The binder covers a patch of helices and loops on 6-phosphogluconolactonase from Aggregatibacter actinomycetemcomitans, a surface where nonpolar side chains lie among charged ones. The binder itself is a nanobody (VHH) of 119 residues.

Target sequence: MNYITFPTAQHAVEKIAQEFVIYSQLNHPAHISLSGGSTPKLLFKTLAQSPYAEQINWRNLHFWWGDDRMVSPSDPESNYGEVQKLLFDHIQIPAENIHRIRGENEPHFELKRFQAELSAVISDGVFDWIILGMGADGHTSSLFPHQTNFDDENLAVIAKHPESGQIRISKTAKLIEQAKRITYLVTGEGKAEILKEIQSTPAENLPYPAAKIYAKNGVTEWYLDKDAAKLL

Starting binder sequence: QLQLVESGGGLVQPGGSLRLSCEASGFTVDNTSMYWYRQAPGKQRELVAFILRGDVTDYADSVKGRFTISRDNAKNTVYLQMNSLRPEDTAIYYCAKPAPPGYPDPLYWGKGTPVTVSS

This is the structural model for those sequences.
């Protein structure tokens, strides 16, 4: 596991915000995939304020999601709705650069729509940067242990949360693995035990999608805070 | 400045046809994804058809083979051709696009055009 330990979650998200400035200045549009959860909230708040809100060329960034819940964007469970409130309402970004999973749509038709958009906008399937989280159960996006088809050739999949039954749409493992750069952003002491297990166990002996999904022709890195890394 | 104006709705017999129009101003229809939604009485709005940049189209299973979405860039207008209409197609039909940031809804909606298919 290639990892960097930061003093706090805020330090980790500051590093990511600095990288957004760099990606926004490339000579081509950069496609970045976002995650939900508590640590990404910190990132969105940071990006929405000085100096990052002013330094980032938002016209040159395209945002996608690793997964979202099949609920209205006004629902508290919506990953997109949270980013809208914390970031997009505070910056000048073209609407066409925001590629949300439309949770208000019927899931099977939305799966067709989202995959059509992925193919039309990113024809080679190669993201510049995918930012992933990891649950304490080792899931990433909505790819859960014991139910993930790692050989799925589709770009996205309908997933059901194994405990709540909540319907979600997720990128597939194969789409994620094509990225130029994957960063697992994992913070908090609730992640320490699983991170220790991932560090000490060959991936083939683990059930965790987060232990198995890496950039096959790119860089995979882990951004941890001290609490998450305390057993490493 | 953004405006979407739907027209072409009305009363039609089962098996009939209607063509809905969505005239846009403040942006060009070929630079964005365009959507048709419908809302039947007592039901949630549902996506019926989409047209992406590059004219990639698809349809909800309930209307596939009967409805066709298209756009005319010269008129800055999106169409929904509805054939073989059924009573179940009775709804208010809305044209939509992704809303600019700062709007309260992530979609920008037209006012809608009502379609009634009487049995």
């Amino acid at each position: 596991m290639n990892y960097i330990t930061f003093p706090t979650a805020q330090h980790a998200v500051e590093k990511i915000a600095q990288e957004f400035v760099i990606y926004s200045q490339l000579n081509h549009p950069a496609h970045i995939s976002l995650s939900g959860g508590s640590t990404p909230k910190l990132l969105f708040k940071t990006l929405a304020q000085s100096p990052y809100a002013e330094q980032i060329n938002w016209r040159n960034l395209h945002f996608w999601w690793g997964d979202d819940r099949m609920v209205s964007p006004s629902d508290p469970e919506s990953n997109y709705g949270e980013v809208q409130k914390l970031l997009f309402d505070h910056i000048q970004i073209p609407a066409e650069n925001i590629h949300r999973i439309r949770g208000e749509n019927e899931p099977h038709f939305e799966l067709k729509r989202f995959q059509a958009e992925l193919s039309a906008v990113i024809s080679d399937g190669v993201f510049d940067w995918i930012i992933l989280g990891m649950g304490a159960d080792g899931h990433t996006s909505s790819l859960f242990p014991h139910q993930t088809n790692f050989d799925d050739e589709n770009l996205a999949v309908i997933a059901k949360h194994p405990e709540s039954g909540q319907i979600r749409i997720s990128k597939t493992a194969k789409l994620i693995e094509q990225a130029k750069r994957i960063t697992y952003l994992v913070t908090g002491e609730g992640k320490a035990e699983i991170l220790k297990e991932i560090q000490s166990t060959p991936a083939e002996n683990l059930p965790y999608p987060a232990a198995k999904i890496y950039a096959k022709n790119g860089v995979t890195e882990w951004y941890l805070d001290k609490d998450a890394a305390k057993l490493l | 400045q953004l405006q979407l104006v739907e027209s072409g709705g009305g009363l039609v017999q089962p098996g009939g046809s209607l063509r809905l129009s969505c005239e846009a101003s403040g942006f060009t229809v070929d630079n964005t994804s365009m959507y048709w939604y419908r809302q039947a009485p007592g039901k949630q709005r549902e996506l019926v058809a989409f047209i992406l940049r590059g004219d990639v189209t698809d349809y909800a299973d309930s209307v596939k083979g009967r409805f066709t979405i298209s756009r005319d860039n010269a008129k800055n207008t999106v169409y929904l051709q509805m054939n073989s209409l059924r009573p179940e197609d009775t709804a208010i039909y809305y044209c939509a696009k992704p809303a600019p940031p700062g709007y309260p809804d992530p979609l920008y909606w037209g006012k809608g055009t009502p379609v009634t298919v009487s049995s």

Numbering runs sequentially along each chain, without an antibody scheme. At the start, binder Leu47, Phe50 and Leu52 lie along the target helix bearing Phe109, Arg113 and Ala116. Binder Tyr35 and Tyr37 hydrogen-bond to target loop residues Arg102 and Asn105, while CDR3 reaches target Pro73 and Ile93.

All structures and outcomes here are computed, and none is measured in an assay. Each candidate is compared with the parent sequence, meaning the best design so far.

Imagine a candidate that differs from the start only by G54K+D58G, both in CDR2. How would its predicted affinity compare?

Result: Predicted affinity is higher, and this becomes the parent sequence. Binder Lys54 hydrogen-bonds to the backbone of target Ala120, where glycine makes no lasting contact, and binder Arg53 gains a bond to the backbone of target Glu96. Gly58 gives up the aspartate's salt bridge to target Lys112 and most of its contact with Phe109. Neither swap can take the credit alone.

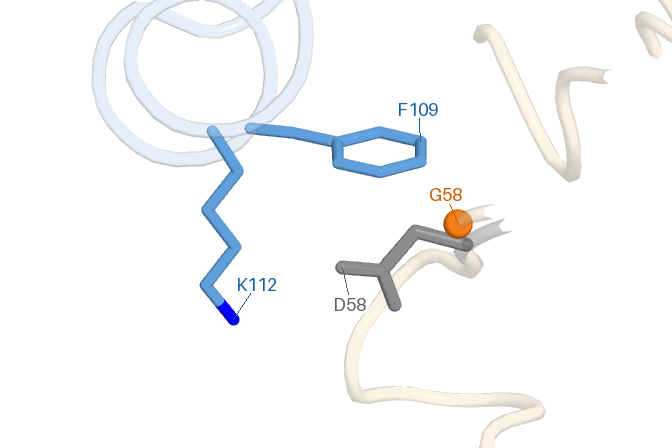
D58G is shown with target Phe109 and Lys112, with the old side chain gray, the new one orange and target residues blue. Dashes in these pictures mark polar contacts in a single prediction; the text goes by what most predictions agree on, which may be fewer bonds.

Does the V56Y candidate gain or lose predicted affinity compared with the parent sequence?

Result: Neither; predicted affinity is conserved, and Val56 stays. In CDR2, valine only grazes target Ala116 and Ala120, whereas tyrosine rests against both and Ser119. Losses elsewhere, including the salt bridge from binder Asp61 to target Lys112, may offset the added packing.

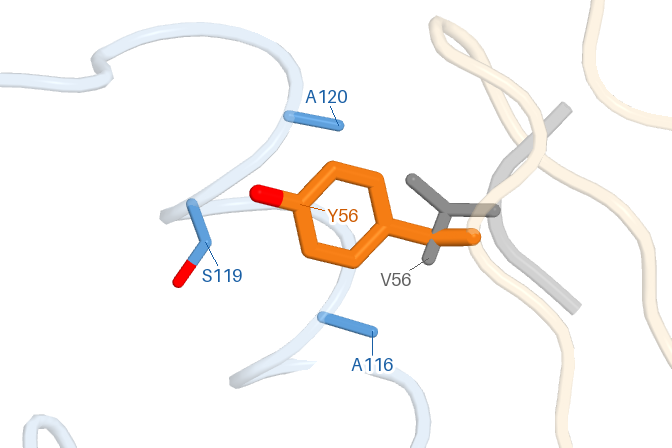
V56Y is shown with target Ala116, Ser119 and Ala120.

Does T32K, in CDR1, hurt modelled binding?

Result: No, modelled binding is essentially unchanged, and the swap is set aside. Lysine reaches target Glu96, while threonine has no settled partner. Binder Arg53 loses its bond to that same glutamate's backbone, so one contact may simply replace another.

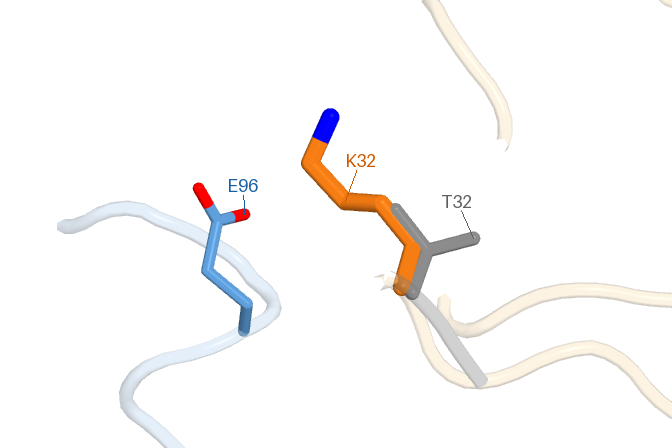
T32K is shown with target Glu96.

Does Y103A, in CDR3, reduce how well the binder is expected to hold the target?

Result: Yes, the expected hold is greatly reduced, and the parent sequence stands. Both tyrosine and alanine merely brush target Gln84. Binder Arg53 trades its hydrogen bond with target Glu96 for packing, but the contacts do not explain so large a drop.

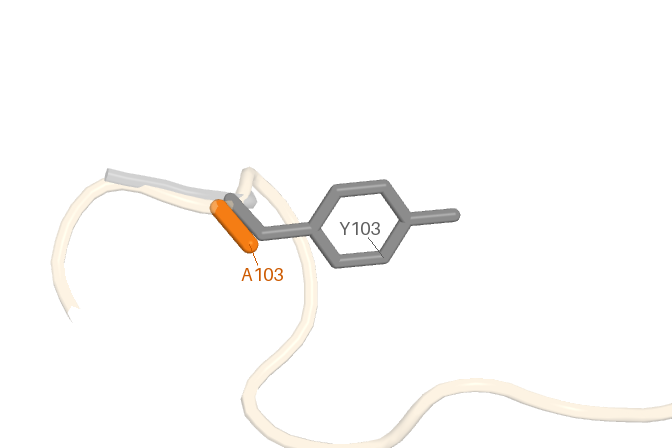
Y103A is shown, with no target residue near enough to draw.

Does F50Y+K54D, in CDR2, compromise predicted binding?

Result: Yes, predicted binding is severely compromised, and neither swap is kept. In the parent sequence, Phe50 sits on target Phe109, Arg113 and Ala116, and Lys54 bonds to the backbone of target Ala120. The candidate cannot be placed reliably, so the added hydroxyl, the reversed charge or both could be responsible.

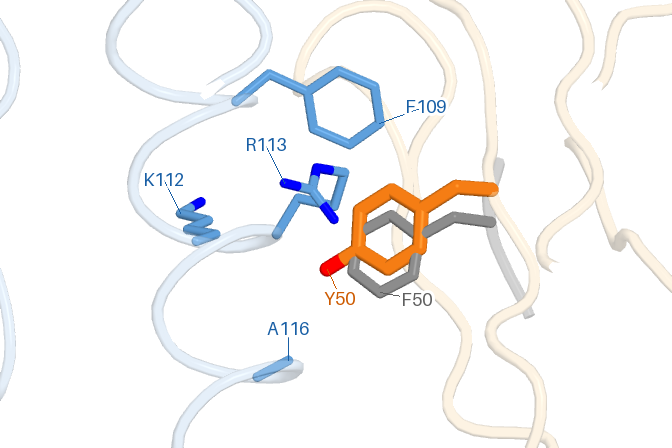
F50Y is shown with target Phe109, Lys112, Arg113 and Ala116.

Would R53V, in CDR2, be a step backward?

Result: No, it is a slight predicted step forward, and Val53 joins the parent sequence. Arginine's hydrogen bond to the backbone of target Glu96 gives way to light contact with target Ala120 and Val121. A compact nonpolar side chain may suit those neighbours a little better.

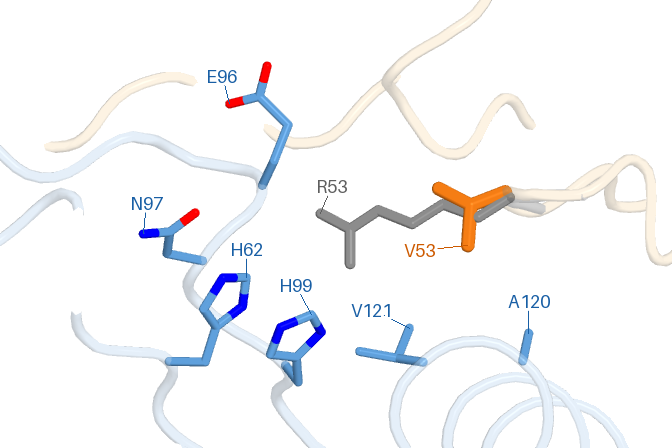
R53V is shown with target His62, Glu96, Asn97, His99, Ala120 and Val121.

Picture the parent sequence with Y103A+L107D in CDR3. How would its computed affinity compare?

Result: Computed affinity is higher, and both swaps are carried forward. Binder Leu107 only skims target Arg100 and Arg102, but Asp107 forms salt bridges with both, despite the like charge of target Glu104 nearby. Binder Tyr37 also gains a hydrogen bond to target Arg102. Since Ala103 still hardly meets target Gln84 and fares badly alone in the earlier candidate, the aspartate is the likelier source of the gain.

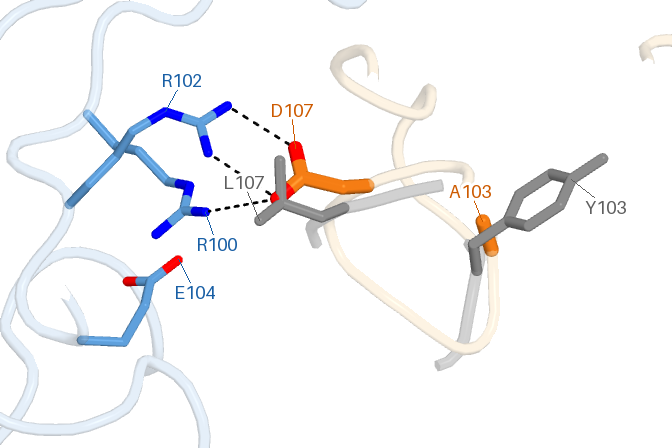
Y103A+L107D is shown with target Arg100, Arg102 and Glu104.

Does the T32N+F50Y candidate gain or lose modelled affinity?

Result: Neither; modelled affinity is conserved, and the parent sequence stays. Binder Tyr50 covers target Phe109, Arg113 and Ala116 as phenylalanine does, and position 32 remains at the fringe of target Glu96. The hydroxyl is tolerated here, which casts suspicion on K54D in the earlier pairing, although the background differs.

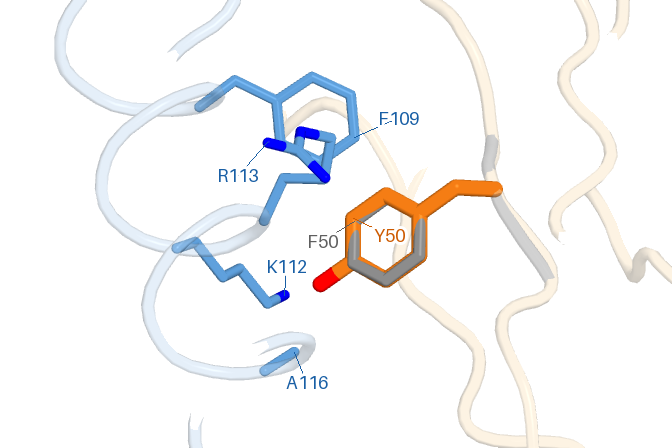
F50Y is shown with target Phe109, Lys112, Arg113 and Ala116.

Does Y35R+A103L hurt predicted binding?

Result: Yes, it hurts predicted binding badly and is dropped. Binder Tyr35, in CDR1, lies against target Arg102 and Arg113, while Ala103 is peripheral. The candidate has no dependable pose. An arginine between two others plausibly meets repulsion, but Leu103 may contribute too.

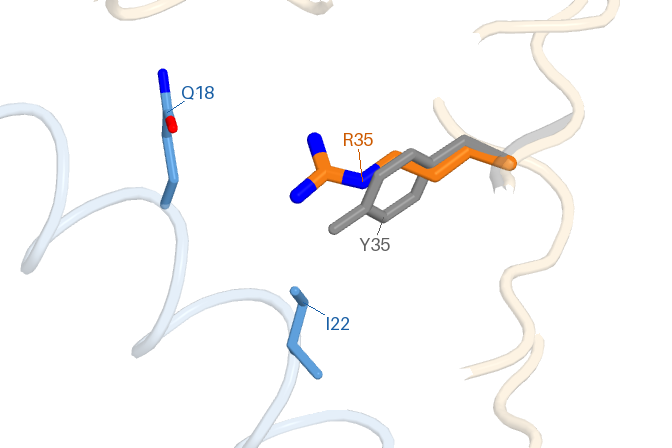
Y35R is shown with target Gln18 and Ile22, the old binder laid onto the new pose.

Does T32N+S33A, in CDR1, loosen the binder's expected hold?

Result: No, the expected hold is unaffected, and the swaps are not adopted. Asn32 loses threonine's faint touch on target Glu96, and neither serine nor alanine at binder position 33 engages the target steadily. Mild changes at this edge seem to cost little.

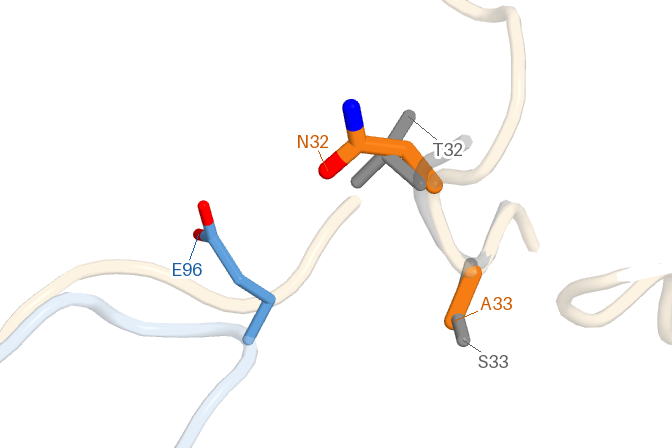
T32N+S33A is shown with target Glu96.

Does Y35W compromise computed binding?

Result: Yes, computed binding falls sharply, so Tyr35 stays. Tyrosine fits against target Arg102 and Arg113, whereas tryptophan leaves the binder without a trustworthy placement. This lone swap suggests that an aromatic ring is not enough, perhaps because the larger indole lacks room.

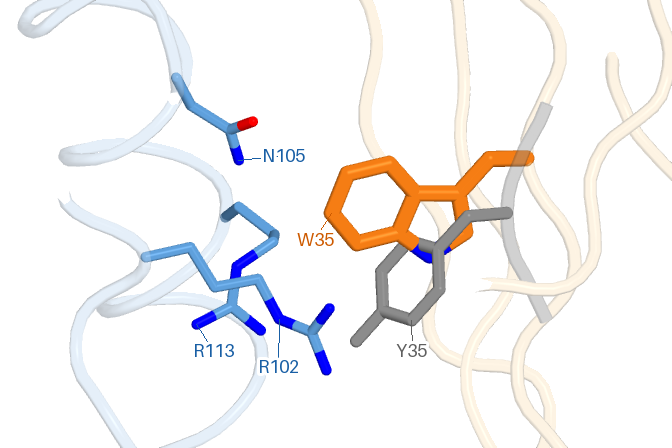
Y35W is shown with target Arg102, Asn105 and Arg113.

Would T32K+K54G set this binder back?

Result: No, the prediction is more like standing still, and the parent sequence remains. Binder Lys32, like threonine, just brushes target Glu96, and Gly54 forfeits the hydrogen bond to the backbone of target Ala120. That bond looks dispensable, which hints that D58G may matter more in the first candidate.

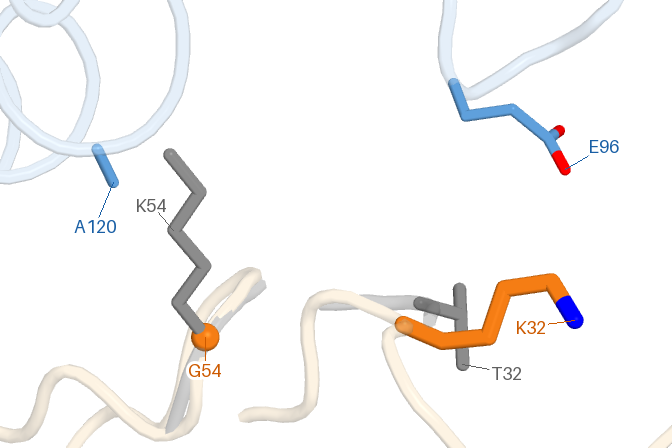
T32K+K54G is shown with target Glu96 and Ala120.

Suppose a candidate differs from the parent sequence only by V53W+P101S. Where would its predicted affinity lie?

Result: Predicted affinity is comparable, and neither swap is kept. Binder Trp53 rests on target Ala120 as valine does. In CDR3, Pro101 nestles against target Phe88, Ile93 and Ile98, while serine keeps Phe88 and hydrogen-bonds to the target backbone at Ile91 and Ile93. Those bonds may compensate for the lost nonpolar contact.

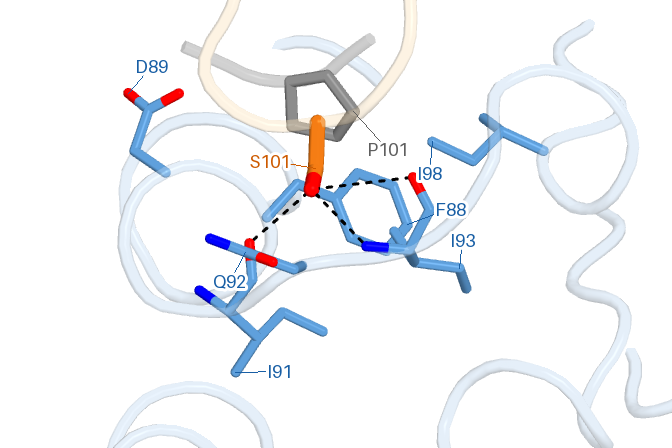
P101S is shown with target Phe88, Asp89, Ile91, Gln92, Ile93 and Ile98.

Is computed affinity gained or lost with T32N+P100L?

Result: Much computed affinity is lost, and the candidate is discarded. In the parent sequence, Thr32 and Pro100 lightly touch target Glu96 and Ala95 respectively; with the swaps, no convincing pose emerges. Because T32N is tolerated in other pairings, P100L is the likelier cause, possibly because proline's rigid ring shapes CDR3.

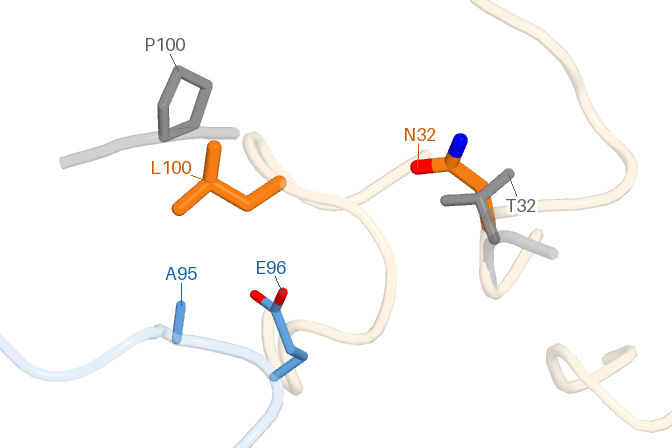
T32N+P100L is shown with target Ala95 and Glu96, the old binder laid onto the new pose.

Does G58W+P98F harm modelled binding?

Result: Yes, modelled binding suffers greatly, and the parent sequence stands. Binder Gly58 grazes target Phe109, and binder Pro98 grazes target Ala95 and Arg102. With large aromatics at both sites the pose is uncertain. Crowding or a reshaped CDR3 could be at fault, and the swaps cannot be separated.

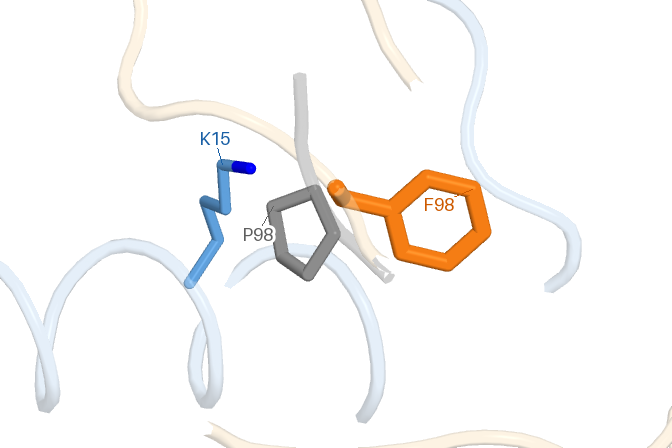
P98F is shown with target Lys15, the old binder laid onto the new pose.

Does D107L reduce the binder's predicted hold on the target?

Result: Yes, the predicted hold is far weaker, so Asp107 stays. Leucine loses the salt bridges to target Arg100 and Arg102, and binder Tyr37 loses its hydrogen bond to the latter. This reversal isolates position 107 and supports crediting the aspartate for the gain from Y103A+L107D.

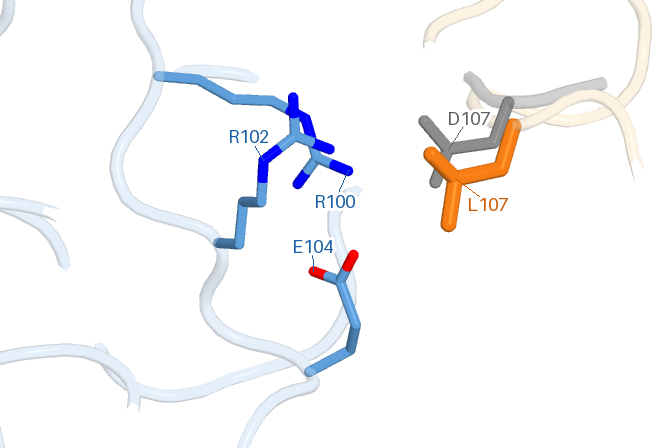
D107L is shown with target Arg100, Arg102 and Glu104.

Is expected binding compromised by V53M+D107A?

Result: Yes, expected binding is heavily compromised, and both swaps are dropped. Binder Met53 keeps contact with target Ala120 and adds Val121, but Ala107 has no stable partner in place of the salt bridges. As with leucine, the missing negative charge is the probable cause.

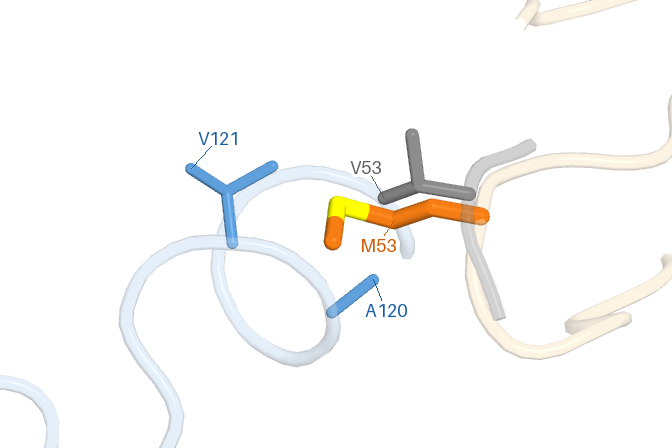
V53M is shown with target Ala120 and Val121.

Would S33D, in CDR1, be a step backward?

Result: Yes, predicted binding worsens greatly, and Ser33 stays. Serine has no lasting target contact and the candidate has no reliable pose, so contacts do not explain the loss. Since alanine is tolerated, aspartate's charge or extra bulk may be the trouble, perhaps through repulsion from target Glu96 and Glu117.

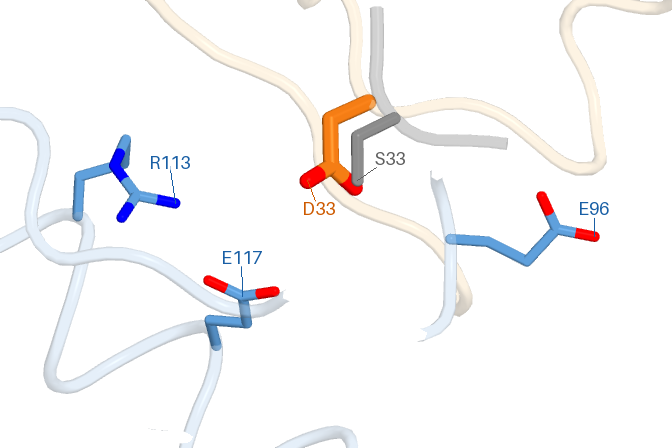
S33D is shown with target Glu96, Arg113 and Glu117.

Imagine the parent sequence with only P98D changed, in CDR3. How would its modelled affinity compare?

Result: Modelled affinity is far lower, and Pro98 stays. Proline makes only glancing contact with target Ala95 and Arg102, yet the aspartate candidate cannot be positioned with confidence. Together with the candidate carrying P98F, this suggests that proline supports the loop's shape.

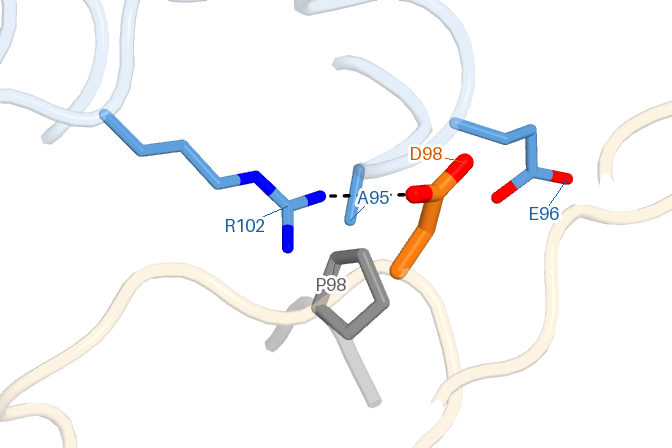
P98D is shown with target Ala95, Glu96 and Arg102.

The best design overall carries R53V+G54K+D58G+Y103A+L107D. It ranks far above the start, and its interface is predicted with confidence.

Final binder sequence: QLQLVESGGGLVQPGGSLRLSCEASGFTVDNTSMYWYRQAPGKQRELVAFILVKDVTGYADSVKGRFTISRDNAKNTVYLQMNSLRPEDTAIYYCAKPAPPGAPDPDYWGKGTPVTVSS

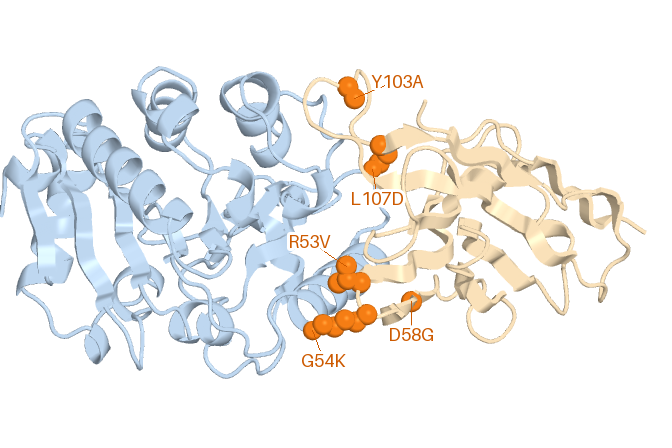
The whole final complex is shown with the target pale blue, the binder pale orange and the side chains that differ from the start as orange spheres.

Against this target, the predictions most clearly favor an aspartate at binder position 107, facing target Arg100 and Arg102. They also favor binder Tyr35 against target Arg102 and Arg113, with binder Tyr37 supplying hydrogen bonds nearby. The target helix from Phe109 to Ala120 is covered by binder Leu47, Leu52 and an aromatic ring at 50, either phenylalanine or tyrosine, and valine is slightly preferred to arginine at 53. In CDR3, prolines at 98 and 100 appear worth keeping, while position 101 can meet the target around Ile93 through proline packing or serine hydrogen bonds.

Binder positions 32 and 56 accept the alternatives tried without a predicted gain. The predictions disfavor leucine or alanine at 107, tryptophan at 35, aspartate at 33 or 98, and alanine at 103 while 107 is leucine. With less certainty, because they appear only in pairs, they also argue against arginine at 35, aspartate at 54, leucine at 100 or 103, and bulky aromatics at 58 or 98.